Biochemist: A phenylalanine on one of the target's loops sits against both contacting helices of this minibinder. The target is a bacterial endonuclease.

Target sequence: MPEGPSIVILREAVEHLKLAGQKIQSVEGNSKIDQHLLPGQTVLSFRSWGKHFLICFKEFTLRIHFLMFGSYRINERKETPVRLRIQFASDELNFYTCSVKLINKPVDLIYDWSGDIMAVEWNAANALEKLKRIPQVLSCDALLDQDIFAGSGNIIKNEVLFRIKVHPLSTLGALPEPKLKELVREVR

Starting binder: MNKEVRKIVDKLLAKYGKDPEPEQRHEAHSKYLNDWIKNEHPSEEAIERLMRDMKEGTEFIEFLGAQ

Predicted complex (target, then binder):
């Protein structure tokens, strides 16, 4: 399964532009969220979890997921109708063909940051314990499970299974513990 | 546009009209792609060609929804 744009690259770009701390001037687009809530909001932070890009405000968080065909542009525009355009004082973020949602709960209650394979918080021991609890699940399916390996997709799955010499259709229970440890180590 | 991609687009438009949700489009394309890979074992190049056609079909739906 091909993967969408790198969320890490996007997060680094918005951090470089110093958009955290800035107020949204205006928005437009065909998203179904209550977009009028956004102008005037100050961005507290940009975060990511797996393939979720998060723009955090005081009372809510905007979650963007690019899925298979989504894209973004910074200070540039595509011909495709924009899903959400966010205008800051000197910069503009444009999101296309993606899922946009508002999260009203604190994101720390929703996301296990230790499950993001690209994060400093990544905890391989927790991932290993989750794999031990589901011995009936196929190795290929487990590597795509975002509750275990947030951010893992087909490229990572294929590479890991190739490197550790495990058939994609082997169940987790068929793997010796050293192989399960190897699987978790190679994901990163 | 590839014949199979056109079928996916036509099904989405028939079921949801001009404005299917992004998750609905993703699920339809993903299901087709996964089943095709498992059943036909296509080359990486064939997968990339299909993905390009699917992207074009998705953009077509986006333009329809904007009218």
């Amino acid at each position: 399964m091909p993967e969408g744009p790198s969320i890490v690259i996007l997060r680094e770009a918005v951090e470089h532009l110093k958009l955290a701390g800035q107020k949204i001037q205006s928005v437009e687009g065909n998203s179904k969220i209550d977009q009028h809530l956004l102008p005037g909001q100050t961005v507290l932070s940009f975060r990511s979890w797996g393939k979720h890009f998060l723009i955090c405000f005081k009372e809510f968080t905007l979650r963007i997921h690019f899925l298979m065909f989504g894209s973004y542009r910074i200070n540039e525009r595509k011909e495709t109708p924009v899903r959400l355009r966010i205008q800051f004082a000197s910069d503009e973020l444009n999101f296309y063909t993606c899922s946009v949602k508002l999260i009203n709960k604190p994101v720390d209650l929703i996301y296990d940051w230790s499950g993001d394979i690209m994060a400093v918080e990544w905890n391989a021991a927790n991932a290993l314990e989750k794999l031990k609890r589901i011995p009936q699940v196929l190795s290929c399916d487990a590597l795509l499970d975002q509750d275990i390996f947030a951010g893992s997709g087909n490229i990572i799955k294929n590479e890991v299974l190739f490197r550790i010499k495990v058939h994609p259709l082997s169940t987790l229970g068929a793997l010796p513990e050293p192989k399960l440890k190897e699987l978790v180590r190679e994901v990163r | 546009m590839n014949k199979e991609v056109r079928k996916i687009v036509d099904k989405l438009l028939a079921k949801y009209g001009k404005d299917p949700e992004p998750e609905q489009r993703h699920e339809a394309h993903s299901k087709y792609l996964n089943d095709w890979i498992k059943n036909e074992h296509p080359s990486e190049e064939a997968i990339e060609r299909l993905m390009r056609d699917m992207k074009e079909g998705t953009e077509f739906i986006e333009f329809l929804g904007a009218q």

Structural biologist: That is the target's Phe69, beside Leu67 and Met68, with Lys32, Arg63 and Arg83 offering positive charges elsewhere in the site. All structures and binding changes here are computed, not measured.

Biochemist: Would I regret ordering the binder with histidine 26 to aspartate and histidine 29 to phenylalanine?

Structural biologist: No, predicted binding improves, making this the baseline. In helix 2, Asp26 keeps histidine's packing against the target's Leu67 and Met68 and adds a hydrogen bond to the Met68 backbone. Phe29 only brushes Phe69, where His29 packed. The new bond may explain the gain, though neither swap is isolated.

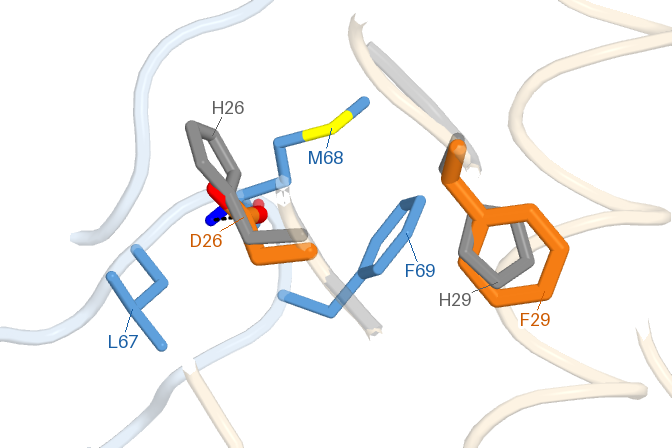
Histidine 26 to aspartate and histidine 29 to phenylalanine by Leu67, Met68 and Phe69, with old side chains gray, new ones orange and target residues blue. Dashes in these pictures mark polar contacts in a single prediction; a bond that most other predictions lack is treated as absent in the text.

Biochemist: Is aspartate 26 to glycine with glutamate 62 to arginine an improvement?

Structural biologist: No, a big predicted step backward, with no reliable docking. Glycine lacks the hydrogen-bonding side chain, and arginine puts positive charge where helix 3 formed a salt bridge with the target's Arg83.

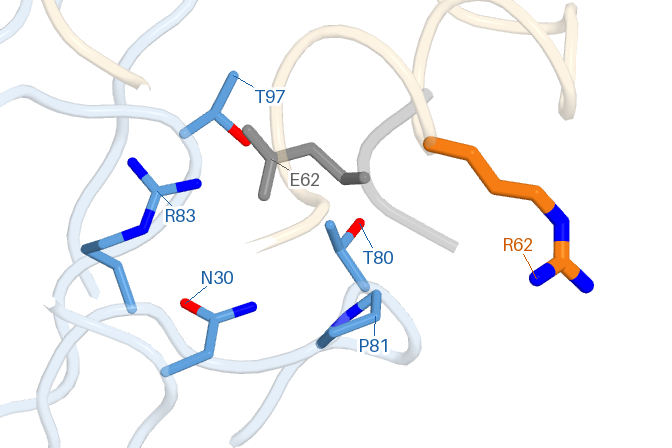
Glutamate 62 to arginine, overlaid on the earlier pose near Arg83 and Thr97.

Biochemist: Would methionine 54 to tyrosine plus glutamate 62 to glutamine make binding worse or better?

Structural biologist: Much worse in the model, which finds no convincing pose. Tyrosine may crowd the target's Phe69, where Met54 packed, and neutral glutamine cannot keep the Arg83 salt bridge.

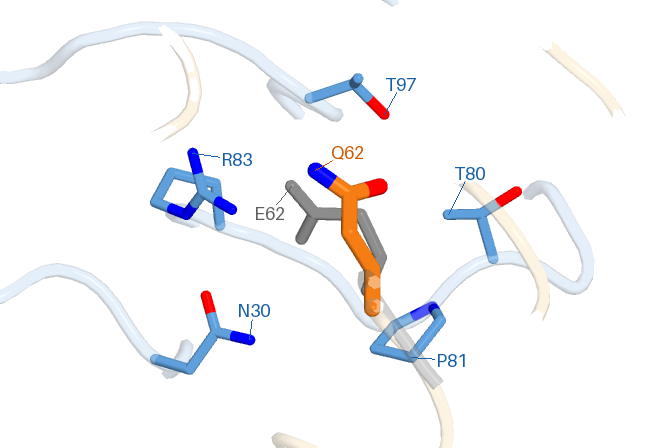
Glutamate 62 to glutamine, superimposed on the earlier pose near Arg83 and Thr97.

Biochemist: Would I regret proline 22 to alanine, leucine 33 to methionine and methionine 51 to leucine?

Structural biologist: Probably; predicted binding falls sharply and placement becomes uncertain. Pro22 lay against the target's Cys98 and Ser99, Leu33 grazed Met68, and Met51 met Phe69. Losing the proline ring's fit is one possible cause.

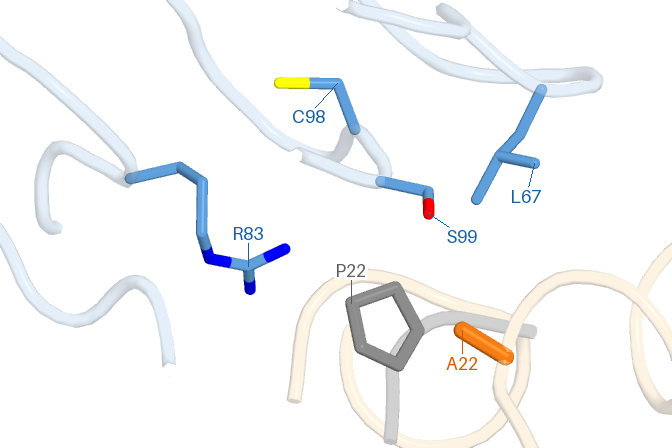
Proline 22 to alanine beside Cys98 and Ser99.

Biochemist: Do proline 20 to leucine, arginine 49 to lysine and glycine 65 to leucine beat the baseline?

Structural biologist: Yes, a predicted improvement, and the new baseline. None holds a steady target contact, so the effect looks indirect; perhaps leucine steadies helix 3. The binder's Phe29 now packs against Phe69, Glu59 pairs with Lys78, and Glu62 meets Thr80. Its Arg25 leaves the like-charged Arg83, although Asp19 loses a salt bridge to Lys32.

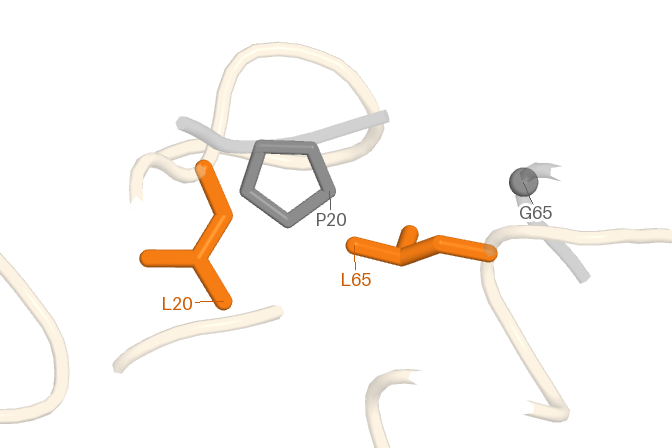
Proline 20 to leucine and glycine 65 to leucine, with no target residue close enough to draw.

Biochemist: Worse or better with methionine 51 to tryptophan and leucine 64 to tyrosine?

Structural biologist: Better, as computed, so both carry forward. Met51 covered the target's Met68 and Phe69; the broad tryptophan ring also reaches Met1 and Pro2, plausibly burying more hydrophobic surface. Tyr64 makes no lasting contact. The binder's Glu59 trades its Lys78 salt bridge for a hydrogen bond to Thr80.

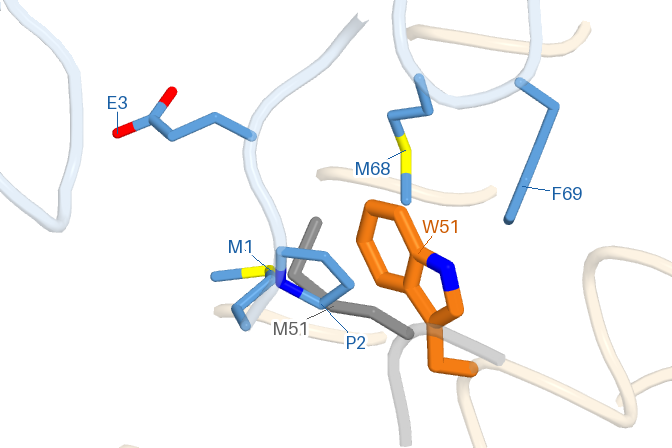
Methionine 51 to tryptophan against Met1, Pro2, Met68 and Phe69.

Biochemist: Are serine 30 to glutamate and leucine 65 to glycine an order I'd regret?

Structural biologist: Probably; expected binding drops. Glu30 packs against the target's Met68, which serine only skimmed, but brings charge to a greasy surface. Gly65 loses light contact with the target's Asn30 and Arg83 and may loosen the helix. The binder's Arg25 again approaches Arg83.

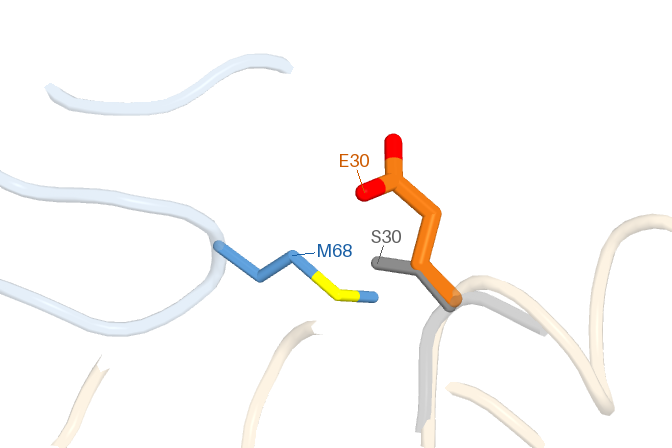
Serine 30 to glutamate next to Met68.

Biochemist: Is glutamate 62 to methionine with alanine 66 to glycine a step forward?

Structural biologist: No, a long step back in the prediction, without a trustworthy pose. Methionine cannot pair with the target's Arg83, and glycine removes the methyl group resting on Pro81.

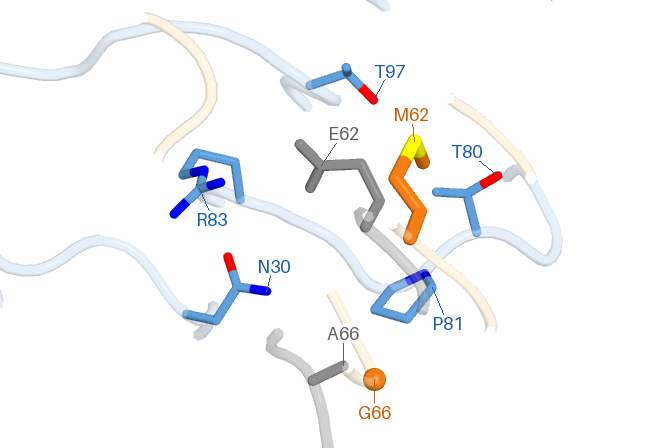
Glutamate 62 to methionine and alanine 66 to glycine near Pro81 and Arg83.

Biochemist: Would glutamate 23 to valine and leucine 33 to tryptophan hurt or help?

Structural biologist: Hurt badly, by prediction. Glu23 formed salt bridges with the target's Arg63 and Lys101 and a hydrogen bond with Ser99; valine merely grazes Leu67 and Ser99. Trp33 extends its packing from Met1 to Pro2 and Met68, apparently too little compensation.

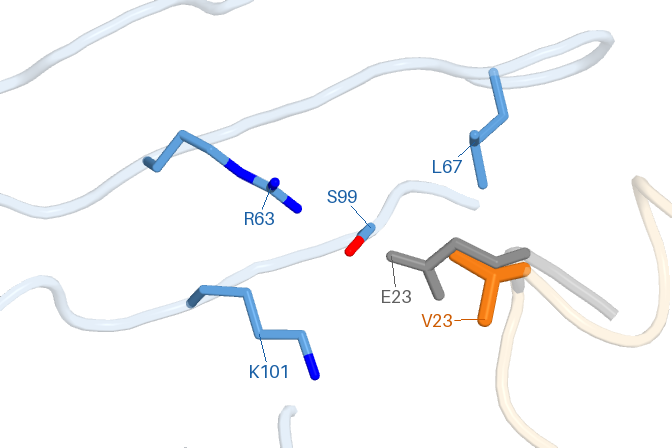
Glutamate 23 to valine facing Arg63, Ser99 and Lys101.

Biochemist: Would I regret phenylalanine 29 to isoleucine with phenylalanine 63 to methionine?

Structural biologist: Not really; predicted binding is about unchanged, and the baseline stays. Ile29 keeps the target's Phe69 and adds Met68, while Met63 keeps Pro81 but loses Thr80. Both positions may accept other hydrophobic residues, or the effects may cancel.

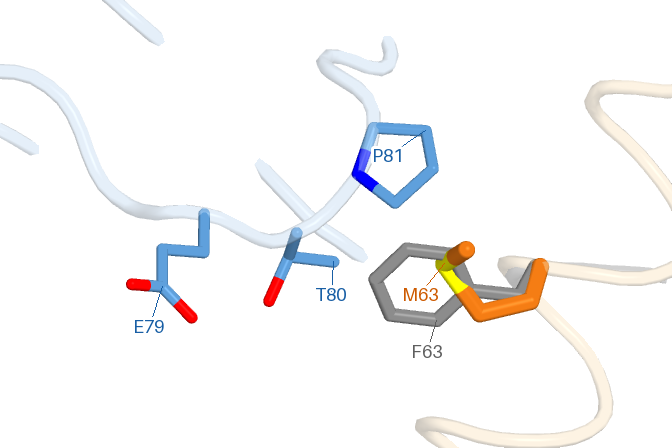
Phenylalanine 63 to methionine beside Thr80 and Pro81.

Biochemist: Does the mutant with leucine 20 to glutamate, glutamate 23 to methionine and phenylalanine 63 to methionine improve things?

Structural biologist: No, it is modelled as far weaker. Met23 packs against the target's Leu67 but forfeits the bonds to Arg63, Lys101 and Ser99. Glu20 loses a faint contact with Lys32, and the binder's Glu21 its salt bridge there. Met63 again loses Thr80 but was tolerated before, so I suspect position 23 most.

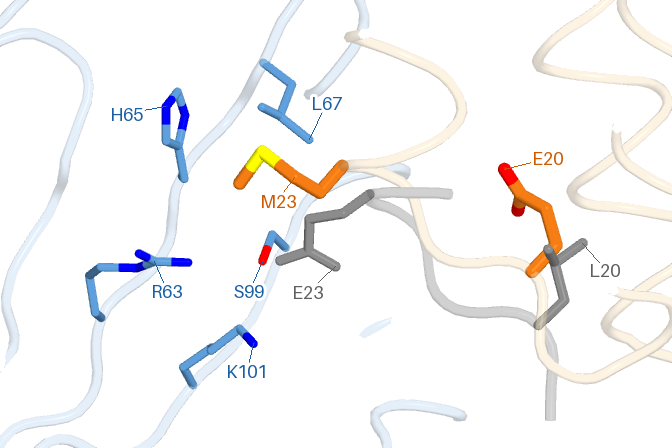
Glutamate 23 to methionine and leucine 20 to glutamate, with Arg63, Leu67 and Lys101.

Biochemist: Better or worse with aspartate 26 to glutamine and phenylalanine 63 to tyrosine?

Structural biologist: Far worse, computationally, with no dependable placement. Glutamine may be too long for aspartate's bond to the target's Met68 backbone, and tyrosine adds a hydroxyl near Thr80 and Pro81.

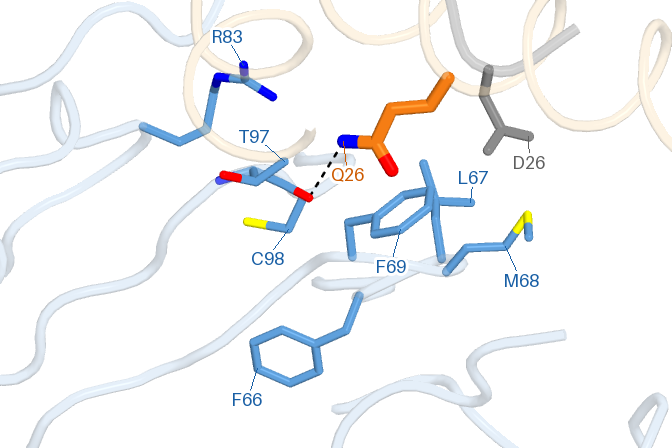
Aspartate 26 to glutamine beside Leu67, Met68 and Phe69.

Biochemist: Would I regret aspartate 26 to isoleucine with glutamate 62 to arginine?

Structural biologist: Probably; predicted binding drops steeply and the pose is unresolved. Isoleucine's side chain cannot hydrogen-bond to the target's Met68, and arginine would likely repel Arg83.

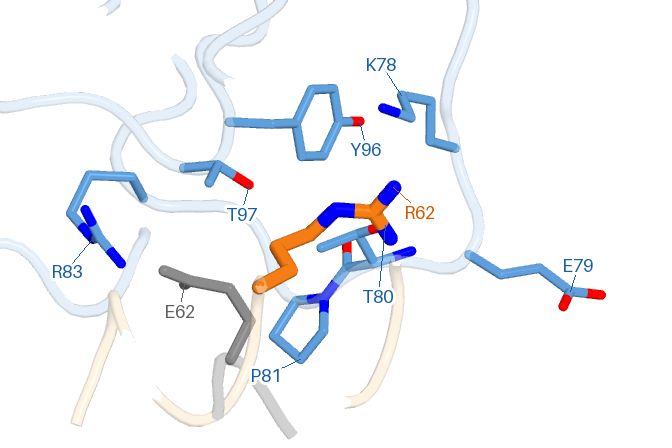
Glutamate 62 to arginine, placed on the earlier pose near Thr80, Arg83 and Thr97.

Biochemist: Is arginine 25 to glutamate with glutamate 59 to alanine an improvement?

Structural biologist: No, a predicted step backward. Glu25 loses arginine's glancing contacts with the target's Leu67, Phe69 and Thr97. Ala59 cannot hydrogen-bond to Thr80, and the binder's Glu62 slips off Thr80 and Thr97, suggesting a looser hold on that loop.

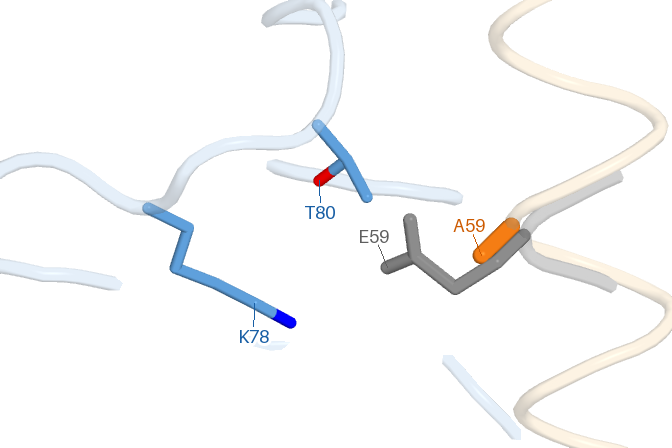
Glutamate 59 to alanine near Lys78 and Thr80.

Biochemist: Which way do arginine 25 to leucine, glutamate 59 to serine and alanine 66 to asparagine move binding?

Structural biologist: Far down, in the model. Asn66 keeps the target's Pro81 and gains a hydrogen bond to Asn30, but Leu25 and Ser59 have no steady partners. Serine seems too short for Thr80, which the binder's Glu62 also leaves.

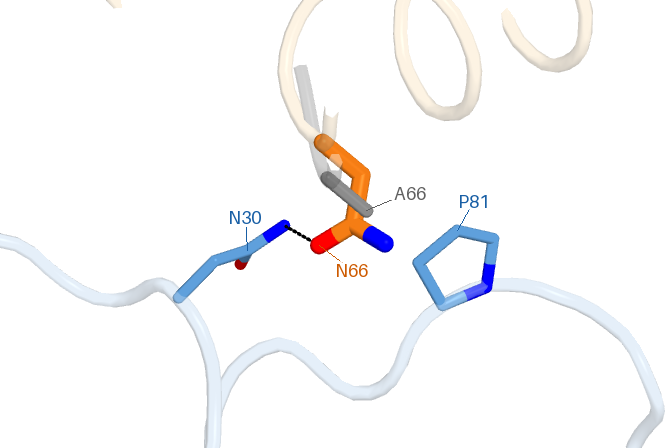
Alanine 66 to asparagine by Asn30 and Pro81.

Biochemist: Would I regret glutamate 23 to lysine with isoleucine 37 to valine?

Structural biologist: Probably; expected binding is much poorer, with no credible docking. Lysine would face the target's positive Arg63 and Lys101, a likelier cause than trimming Ile37, which scarcely reached Met1.

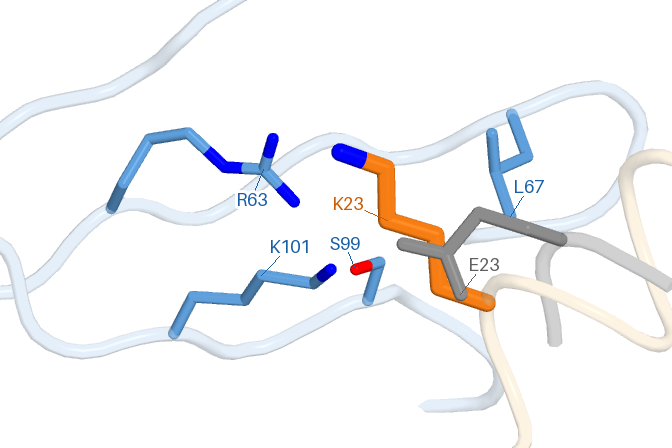
Glutamate 23 to lysine, overlaid on the earlier pose near Arg63 and Lys101.

Biochemist: Do leucine 33 to arginine, tryptophan 51 to methionine and glutamate 62 to alanine improve on the baseline?

Structural biologist: No, the prediction is far worse. Arg33 shifts from the target's Met1 to Met68, placing charge by hydrophobic residues. Met51 loses Pro2, and Ala62 gives up the Arg83 salt bridge and firm packing on Thr80 and Thr97. Each could contribute.

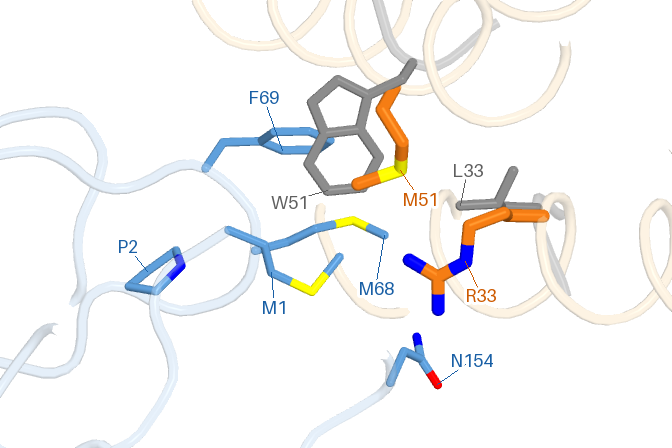
Tryptophan 51 to methionine and leucine 33 to arginine near Met1, Pro2 and Met68.

Biochemist: Which design comes out best?

Structural biologist: The one carrying Leu20, Asp26, Phe29, Lys49, Trp51, Tyr64 and Leu65. It is predicted to bind far better than the start, with a confidently modelled interface.

Final binder: MNKEVRKIVDKLLAKYGKDLEPEQRDEAFSKYLNDWIKNEHPSEEAIEKLWRDMKEGTEFIEFYLAQ

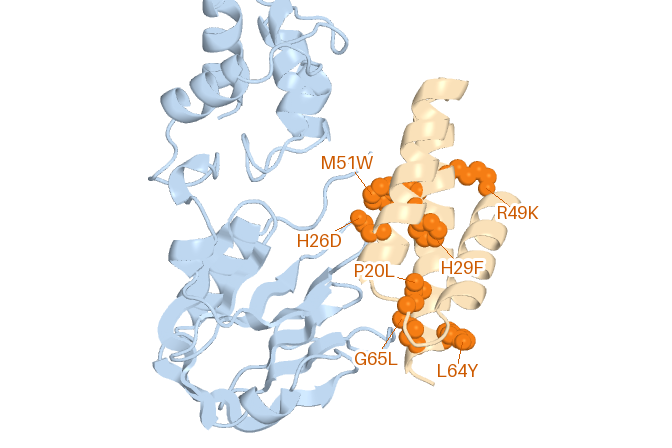
The final complex, target pale blue and binder pale orange, with side chains changed from the start as orange spheres.

Biochemist: So what does this target want?

Structural biologist: The predictions favor acidic binder residues: Glu23 for the target's Arg63 and Lys101, Glu62 for Arg83, Glu21 for Lys32, Glu59 for Thr80, and short Asp26 for the Met68 backbone. They favor hydrophobic cover too: Trp51 across Met1, Pro2, Met68 and Phe69, with Phe29 and Met54 also on Phe69, Pro22 on Cys98, and Phe63 and Ala66 on Pro81. They disfavor neutral or positive residues at binder positions 23, 26 and 62, and glycine near the end of helix 3. Since the swaps come in groups, each position's share remains an inference.